Client: A lone cysteine sits in the mostly helical site on my target, an HxlR family transcriptional regulator from Pseudomonas.

The target sequence is: MSVDEERHRKTREQLKAAAPLEPRVAELVNGVIARVADKWTMIILDVLAEHGETRFLQLQRLVGGISQKMLTQTLRDMEREGLVIRTVHPEVPPRVEYRLTDLGLSLGEAFCGVWIWAQAHLEAIERARAAFDERNPKR

The starting minibinder, 69 residues long, is: SPPLTEEQRRARARILEEGAREYARIDRRAQRAARAGDDEAFYEAALEKFRSLRRVRRRMGRVLGLKLH

The predicted pose of the binder on its target:
């Protein structure tokens, strides 16, 4: 194990210890990894953060470019994972609305953090890619 | 892709600094609400934290010429 690998390991251990009473980042990250591949989940998080509690059809319009079937499936997955709350108001016809839970807000923060990290380090990432491509030319 | 201009790099630094300060203020409010057991105040602060990071992400994307959702 290199000195750099040992330093990174120790830093990671310290980060885990710094938040022992909140849901562990590792457990949330496992669920998030399954969600991060789903483009619609992040867009829905953004829309609900901006607009608050939102009806299904309004959410579909605000998200844009999503089918009703895909929105239904994505919202069901998000509800099962505890990211949104679905509320049925007993009106005629019934009014169904969605809002973010605390967990949904926390996931939104984590995703924004990754996005901002990438934006902050663009030059380092591009330089690393260029150096790799120089050593490993395409065939 | 072309390198970032000096103006883009300065704007990025400013956005990150402003965003970090705003996030820290809101996070302190969230922590106070959590210690007080005030669930509604905690939720409102958590929402503002997420919104503050969304603003940083969007401002950065505009300055860097990235497409954002």
């Amino acid at each position: 194990m290199s000195v750099d690998e040992e330093r990174h390991r120790k830093t990671r251990e310290q980060l885990k210890a710094a938040a022992p009473l909140e849901p562990r980042v590792a457990e949330l990250v496992n669920g998030v990894i399954a969600r991060v591949a789903d483009k619609w989940t992040m867009i829905i998080l953004d829309v609900l953060a901006e607009h608050g509690e939102t009806r299904f059809l309004q959410l579909q319009r605000l998200v844009g470019g999503i089918s009703q079937k895909m929105l239904t499936q994505t919202l069901r997955d998000m509800e099962r994972e505890g990211l949104v709350i679905r509320t049925v108001h007993p009106e005629v016809p019934p009014r169904v609305e969605y809002r973010l839970t605390d967990l949904g807000l926390s996931l939104g923060e984590a995703f924004c953090g990754v996005w901002i990290w990438a934006q902050a380090h663009l030059e380092a990432i591009e330089r690393a890619r260029a150096a790799f491509d120089e050593r490993n030319p395409k065939r | 892709s072309p390198p970032l201009t000096e103006e883009q790099r300065r704007a990025r630094a400013r956005i990150l600094e402003e965003g970090a300060r705003e996030y820290a203020r809101i996070d302190r409010r969230a922590q106070r609400a959590a210690r007080a057991g005030d669930d509604e105040a905690f939720y409102e602060a958590a929402l503002e934290k997420f919104r503050s990071l969304r603003r940083v992400r969007r401002r950065m994307g505009r300055v860097l010429g990235l497409k954002l959702h």

Consultant: That is the target's C112, and the binder's second helix lies across it. All structures and outcomes here come from computational prediction and assessment of the interface, not from measurement. Each variant is compared with the reference, the best design so far.

Client: Take R to I at position 12, F to Y at 50 and R to M at 57. The binder's R12 contacts the target's Q119 and E123, F50 sits among its L45, L105 and C112, and R57 meets its D46, W115 and Q119. Does the target get a stronger partner?

Consultant: No, an equivalent one is predicted, so the reference stays. I12 loses steady contact, Y50 adds hydrogen bonds to the target's D46, and M57 trades a salt bridge for packing against its C112 and I116. Gains and losses may cancel.

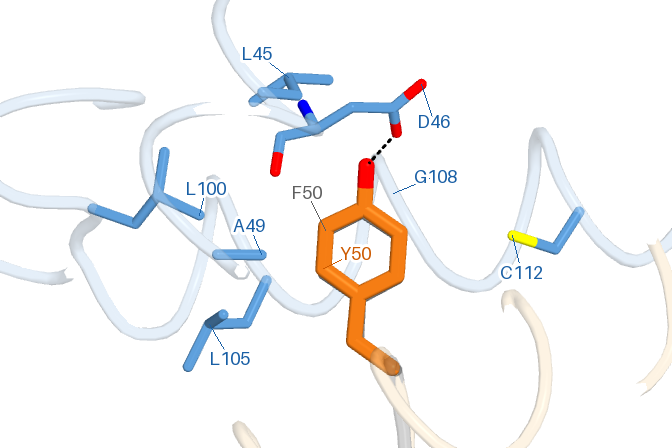
F to Y at position 50, with the old side chain gray, the new one orange, and target residues including L45, D46 and C112 blue. Throughout, dashed lines are the polar contacts of just the one model drawn; the text follows the consensus of the predictions, so the two can differ.

Client: Consider L to D at position 47, K to Q at 49 and R to V at 51. L47 rests on the target's A49 and L105, K49 pairs with its E109, and R51 hydrogen-bonds to its A49 backbone. Is this variant stickier?

Consultant: No, it is predicted to be far less sticky. No reliable bound arrangement emerges, so new contacts are unknown. Placing a charge on a nonpolar patch while removing polar bonds could be costly, but no single mutation can be blamed.

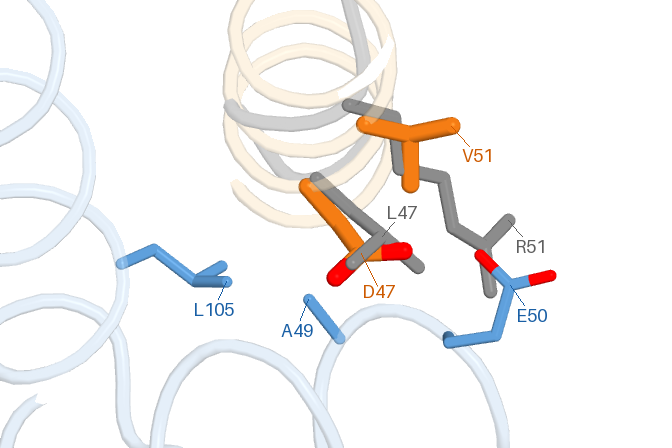
L to D at position 47 and R to V at 51, overlaid on the earlier design's pose near the target's A49, E50 and L105.

Client: What about Y to F at position 43 with F to M at 50? Y43 hydrogen-bonds to the target's R99 and L100 backbone, and F50 fills the pocket by its L45 and C112. Does recognition improve?

Consultant: No, predicted recognition worsens sharply, and the binder cannot be placed with confidence. The missing hydroxyl at 43, the missing ring at 50, or both may be responsible.

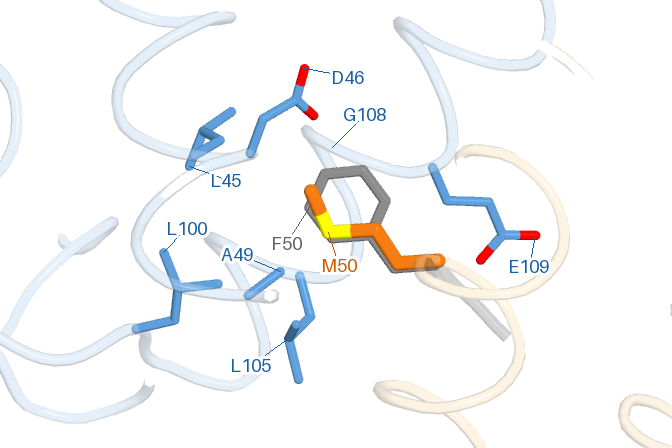
F to M at position 50, among target residues including L45, A49, L100 and L105.

Client: The binder's K49 lies against the target's E109 and forms a salt bridge with it. Does K to R at position 49 help or hurt?

Consultant: It helps in the prediction, and this variant becomes the reference. R49 keeps the same contacts, so they don't explain the gain, though arginine's broad charged group may meet the carboxylate more comfortably.

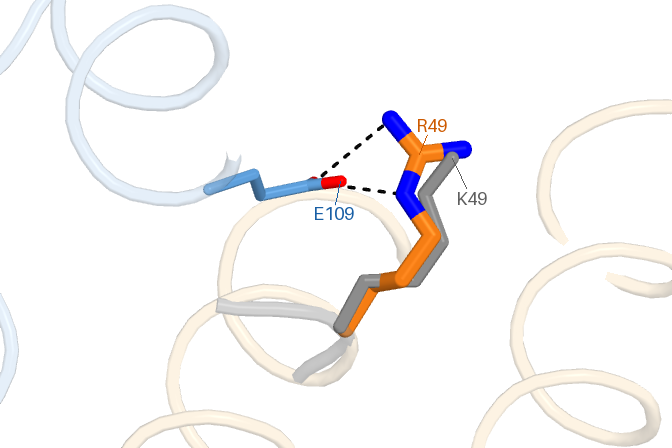
K to R at position 49, beside the target's E109.

Client: Do F to R at position 42 and L to T at 66 improve affinity? F42 leans on the target's D102, while L66, in a loop, only grazes its Q119.

Consultant: Yes, predicted affinity improves, and both mutations are kept. R42 forms a salt bridge with D102, T66 stays peripheral, and the binder's Y43 stops packing against the target's T101. An acid probably suits arginine better than an aromatic ring, although neither mutation is tested alone.

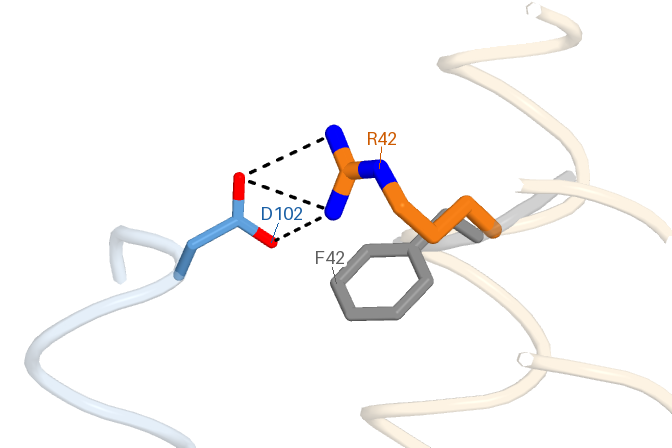
F to R at position 42, beside the target's D102.

Client: The binder's M60, in the second helix, rests against the target's Q119. Does M to I at position 60 make a stronger partner?

Consultant: No, a weaker one is predicted. I60 also reaches the target's W115, but the binder's R57 and L64 lose contacts with Q119, and its L4 comes off the target's E123. Branching near the backbone may disturb how the helix sits.

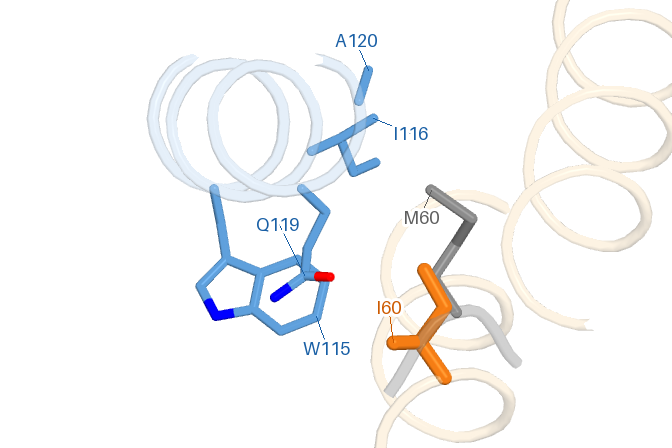
M to I at position 60, with the target's W115, I116, Q119 and A120.

Client: A20, in the binder's first helix, has no lasting contact with the target. Does A to G at position 20 make it stickier?

Consultant: No, it is modelled as about equally sticky, so alanine stays. Glycine makes no steady contact either, which probably explains the indifference.

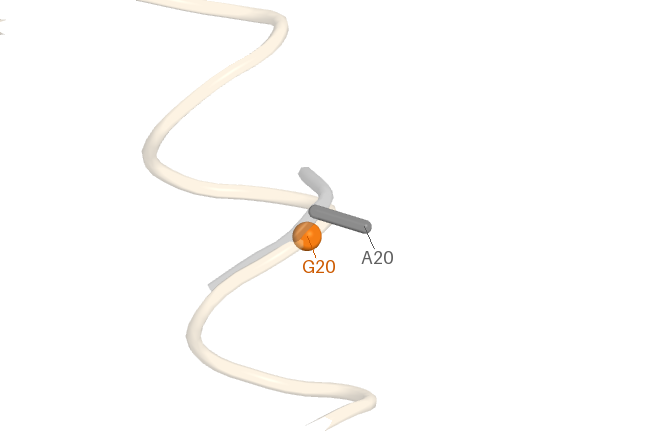
A to G at position 20, with no target residue near enough to draw.

Client: The binder's Y43 hydrogen-bonds to the target's L100 backbone and nestles against L100 and L105. Does Y to N at position 43 improve recognition?

Consultant: No, computed recognition is far worse. N43 merely brushes the target's D102. Asparagine can form hydrogen bonds, but it seems too short to reach that backbone or replace the ring's packing.

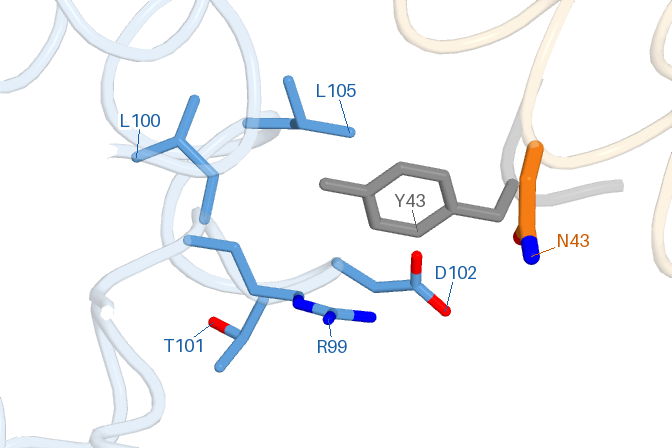
Y to N at position 43, with target residues including L100, D102 and L105.

Client: Take F to K at position 50, R to G at 54 and G to E at 61. F50 occupies the nonpolar pocket, R54 pairs with the target's D46 and E50, and G61 skims its Q119. Does this help or hurt?

Consultant: It hurts badly in the prediction, and the binder shifts. K50 forms a salt bridge with D46, while G54 and E61 hardly touch the target. A charge replacing the ring, lost salt bridges and a glycine loosening the helix could all contribute.

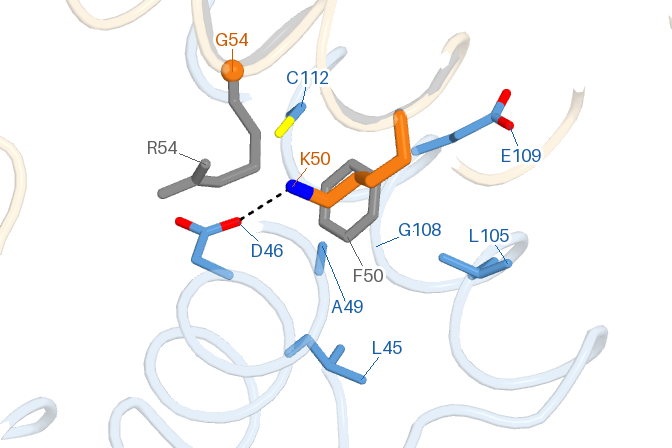
F to K at position 50 and R to G at 54, near target residues including D46, L105 and C112.

Client: Now consider R to L at position 12, F to Y at 50 and R to M at 54. R12 contacts the target's Q119 and E123, F50 its pocket, and R54 its D46 and E50. Does affinity improve?

Consultant: Yes, predicted affinity improves, making this the reference. Y50 keeps the pocket contacts and hydrogen-bonds to the target's D46 side chain and L45 and D46 backbone. M54 lies against D46, and L12 has no steady contact. Elsewhere, the binder's L4 gains a backbone hydrogen bond to the target's E123, and M60 reaches its A120, while L64 leaves its L122. The gains apparently outweigh the lost salt bridges, but the credit belongs to the combination.

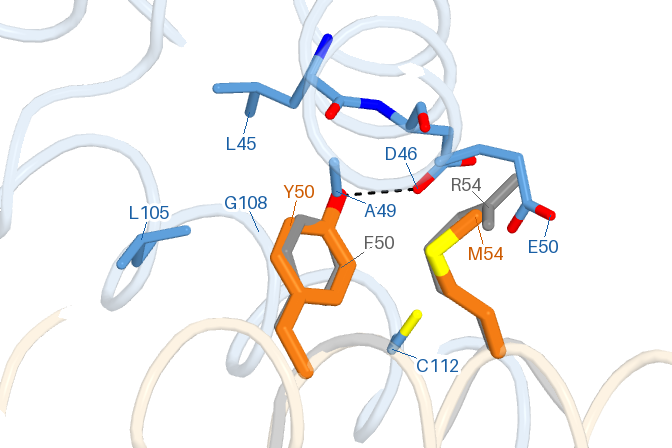
F to Y at position 50 and R to M at 54, with target residues including L45, D46 and E50.

Client: The binder's I26, in the first helix, makes no consistent target contact. Does I to L at position 26 give a stronger partner?

Consultant: No, the modelled partner is equivalent, and isoleucine stays. L26 also stays clear of the target, so this conservative swap probably leaves the interface alone.

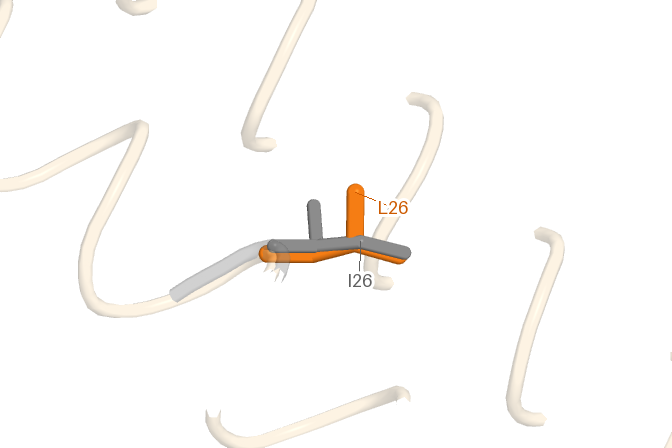
I to L at position 26, with no target residue close enough to show.

Client: L16, on that same helix, lightly touches the target's I116 and A120. Does L to M at position 16 make the binder stickier?

Consultant: No, it is expected to be about as sticky, and the reference holds. M16 settles against A120, but that contact at the edge seems to add little.

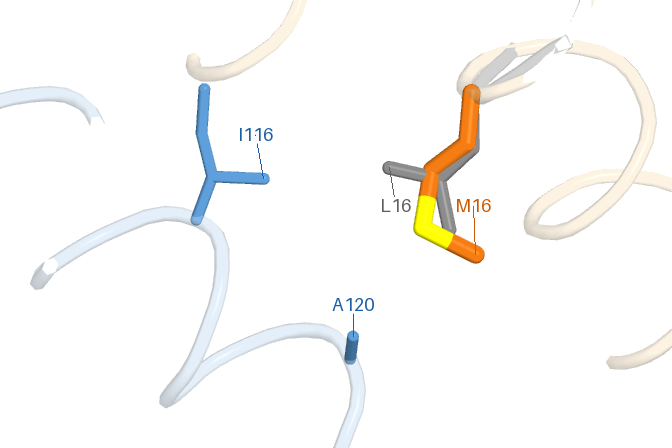
L to M at position 16, near the target's I116 and A120.

Client: Do R to F at position 9 and Y to V at 50 improve recognition? R9, in the first helix, forms a salt bridge with the target's E123, and Y50 fills the pocket while bonding to its L45 and D46.

Consultant: No, predicted recognition falls steeply. F9 has no stable contact, V50 retains only the target's L105 and E109, and the binder's L47 loses L105. Valine probably underfills the pocket, though the lost salt bridge may matter too.

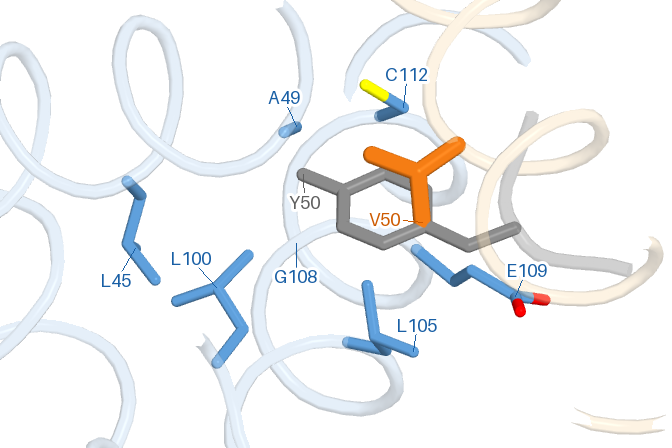
Y to V at position 50, among target residues including L45, L105, E109 and C112.

Client: The binder's R57 pairs with the target's D46, lies against its W115 and makes a backbone hydrogen bond to its Q119. Does R to L at position 57 help or hurt?

Consultant: It hurts greatly, by prediction. L57 packs against the target's C112, W115 and I116 but loses both polar links, and Y50 loses its bond to the target's L45. Methionine here was tolerated alongside other mutations, but that variant kept the Q119 bond and still had R54. With M54 present, the salt bridge from R57 may be harder to spare.

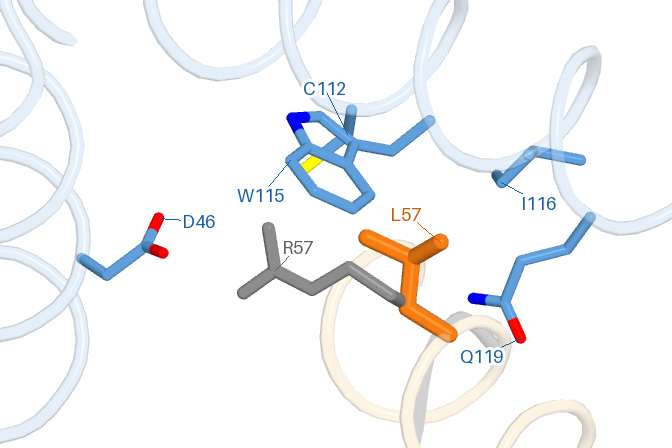
R to L at position 57, with target residues including D46, W115 and Q119.

Client: The binder's L47 covers the target's A49 and L105. Does L to E at position 47 improve affinity?

Consultant: No, computed affinity drops. E47 keeps L105 but loses A49, and the binder's Y50 loses its bond to the target's L45 backbone. A carboxylate likely suits this nonpolar patch poorly.

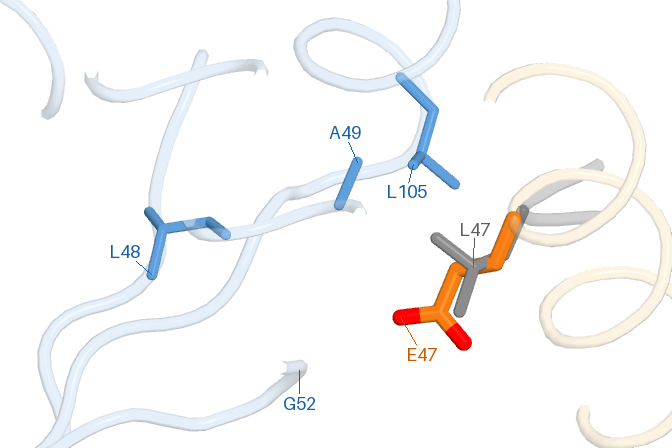
L to E at position 47, near the target's L48, A49, G52 and L105.

Client: G61, in the binder's second helix, scarcely meets the target's Q119. Does G to M at position 61 give the target a stronger partner?

Consultant: No, the prediction is a weaker one. M61 gains packing against the target's W115, so the contacts don't account for the decline.

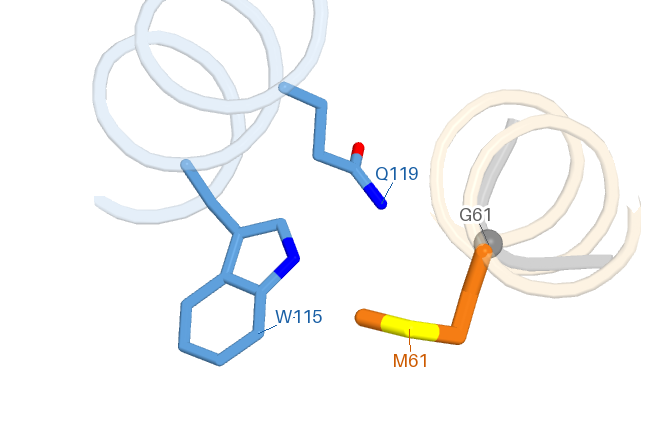
G to M at position 61, beside the target's W115 and Q119.

Client: The binder's Y50 sits in the pocket, hydrogen-bonded to the target's L45 and D46. Does Y to F at position 50 make it stickier?

Consultant: No, it is predicted to be about equally sticky, so tyrosine stays. F50 loses the hydrogen bonds yet keeps the packing, which suggests that the ring matters much more than the hydroxyl.

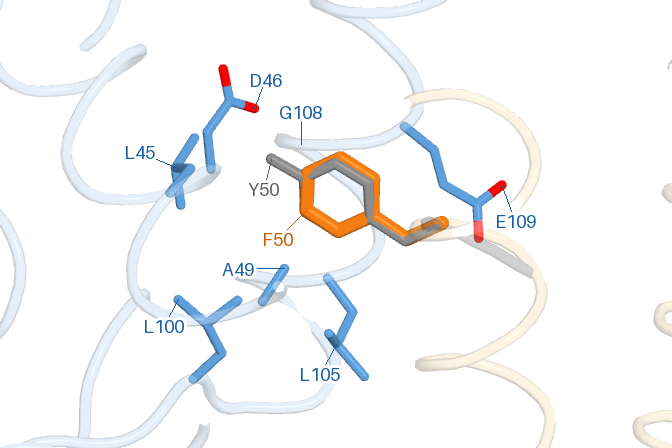
Y to F at position 50, among target residues including L45, D46, L100 and L105.

Client: Which design comes out best overall?

Consultant: The one carrying L12, R42, R49, Y50, M54 and T66. It is predicted to be far better than the start, with a confidently modelled interface.

Its sequence is: SPPLTEEQRRALARILEEGAREYARIDRRAQRAARAGDDEARYEAALERYRSLMRVRRRMGRVLGTKLH

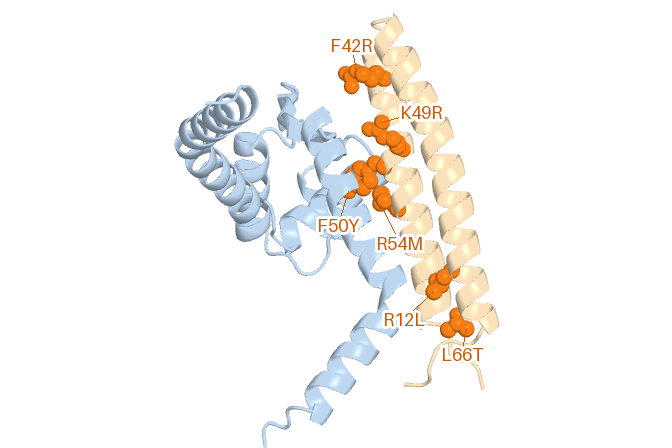
The whole final complex, with the target pale blue, the binder pale orange, and side chains that differ from the start as orange spheres.

Client: What does this target want from a binder?

Consultant: The predictions favor a helix with a nonpolar center and positive charges around it. In the center, they favor an aromatic ring at binder position 50, either F or Y, and leucine at 47 over the target's A49 and L105. Tyrosine at 43 combines packing with a bond to the target's L100 backbone, and methionine fares better than isoleucine at 60. The binder's L53 and V56 cover the target's I116, though neither is varied.

Around that center, they favor arginines at 49 and 57, and probably 42, facing the target's E109, D46 and D102 respectively. They argue against an acid at 47, a short side chain at 43, leucine at 57 and methionine at 61. Every variant without a ring at 50 fares far worse, though each carries other mutations too. Modest changes at 16, 20 and 26 in the first helix make little predicted difference.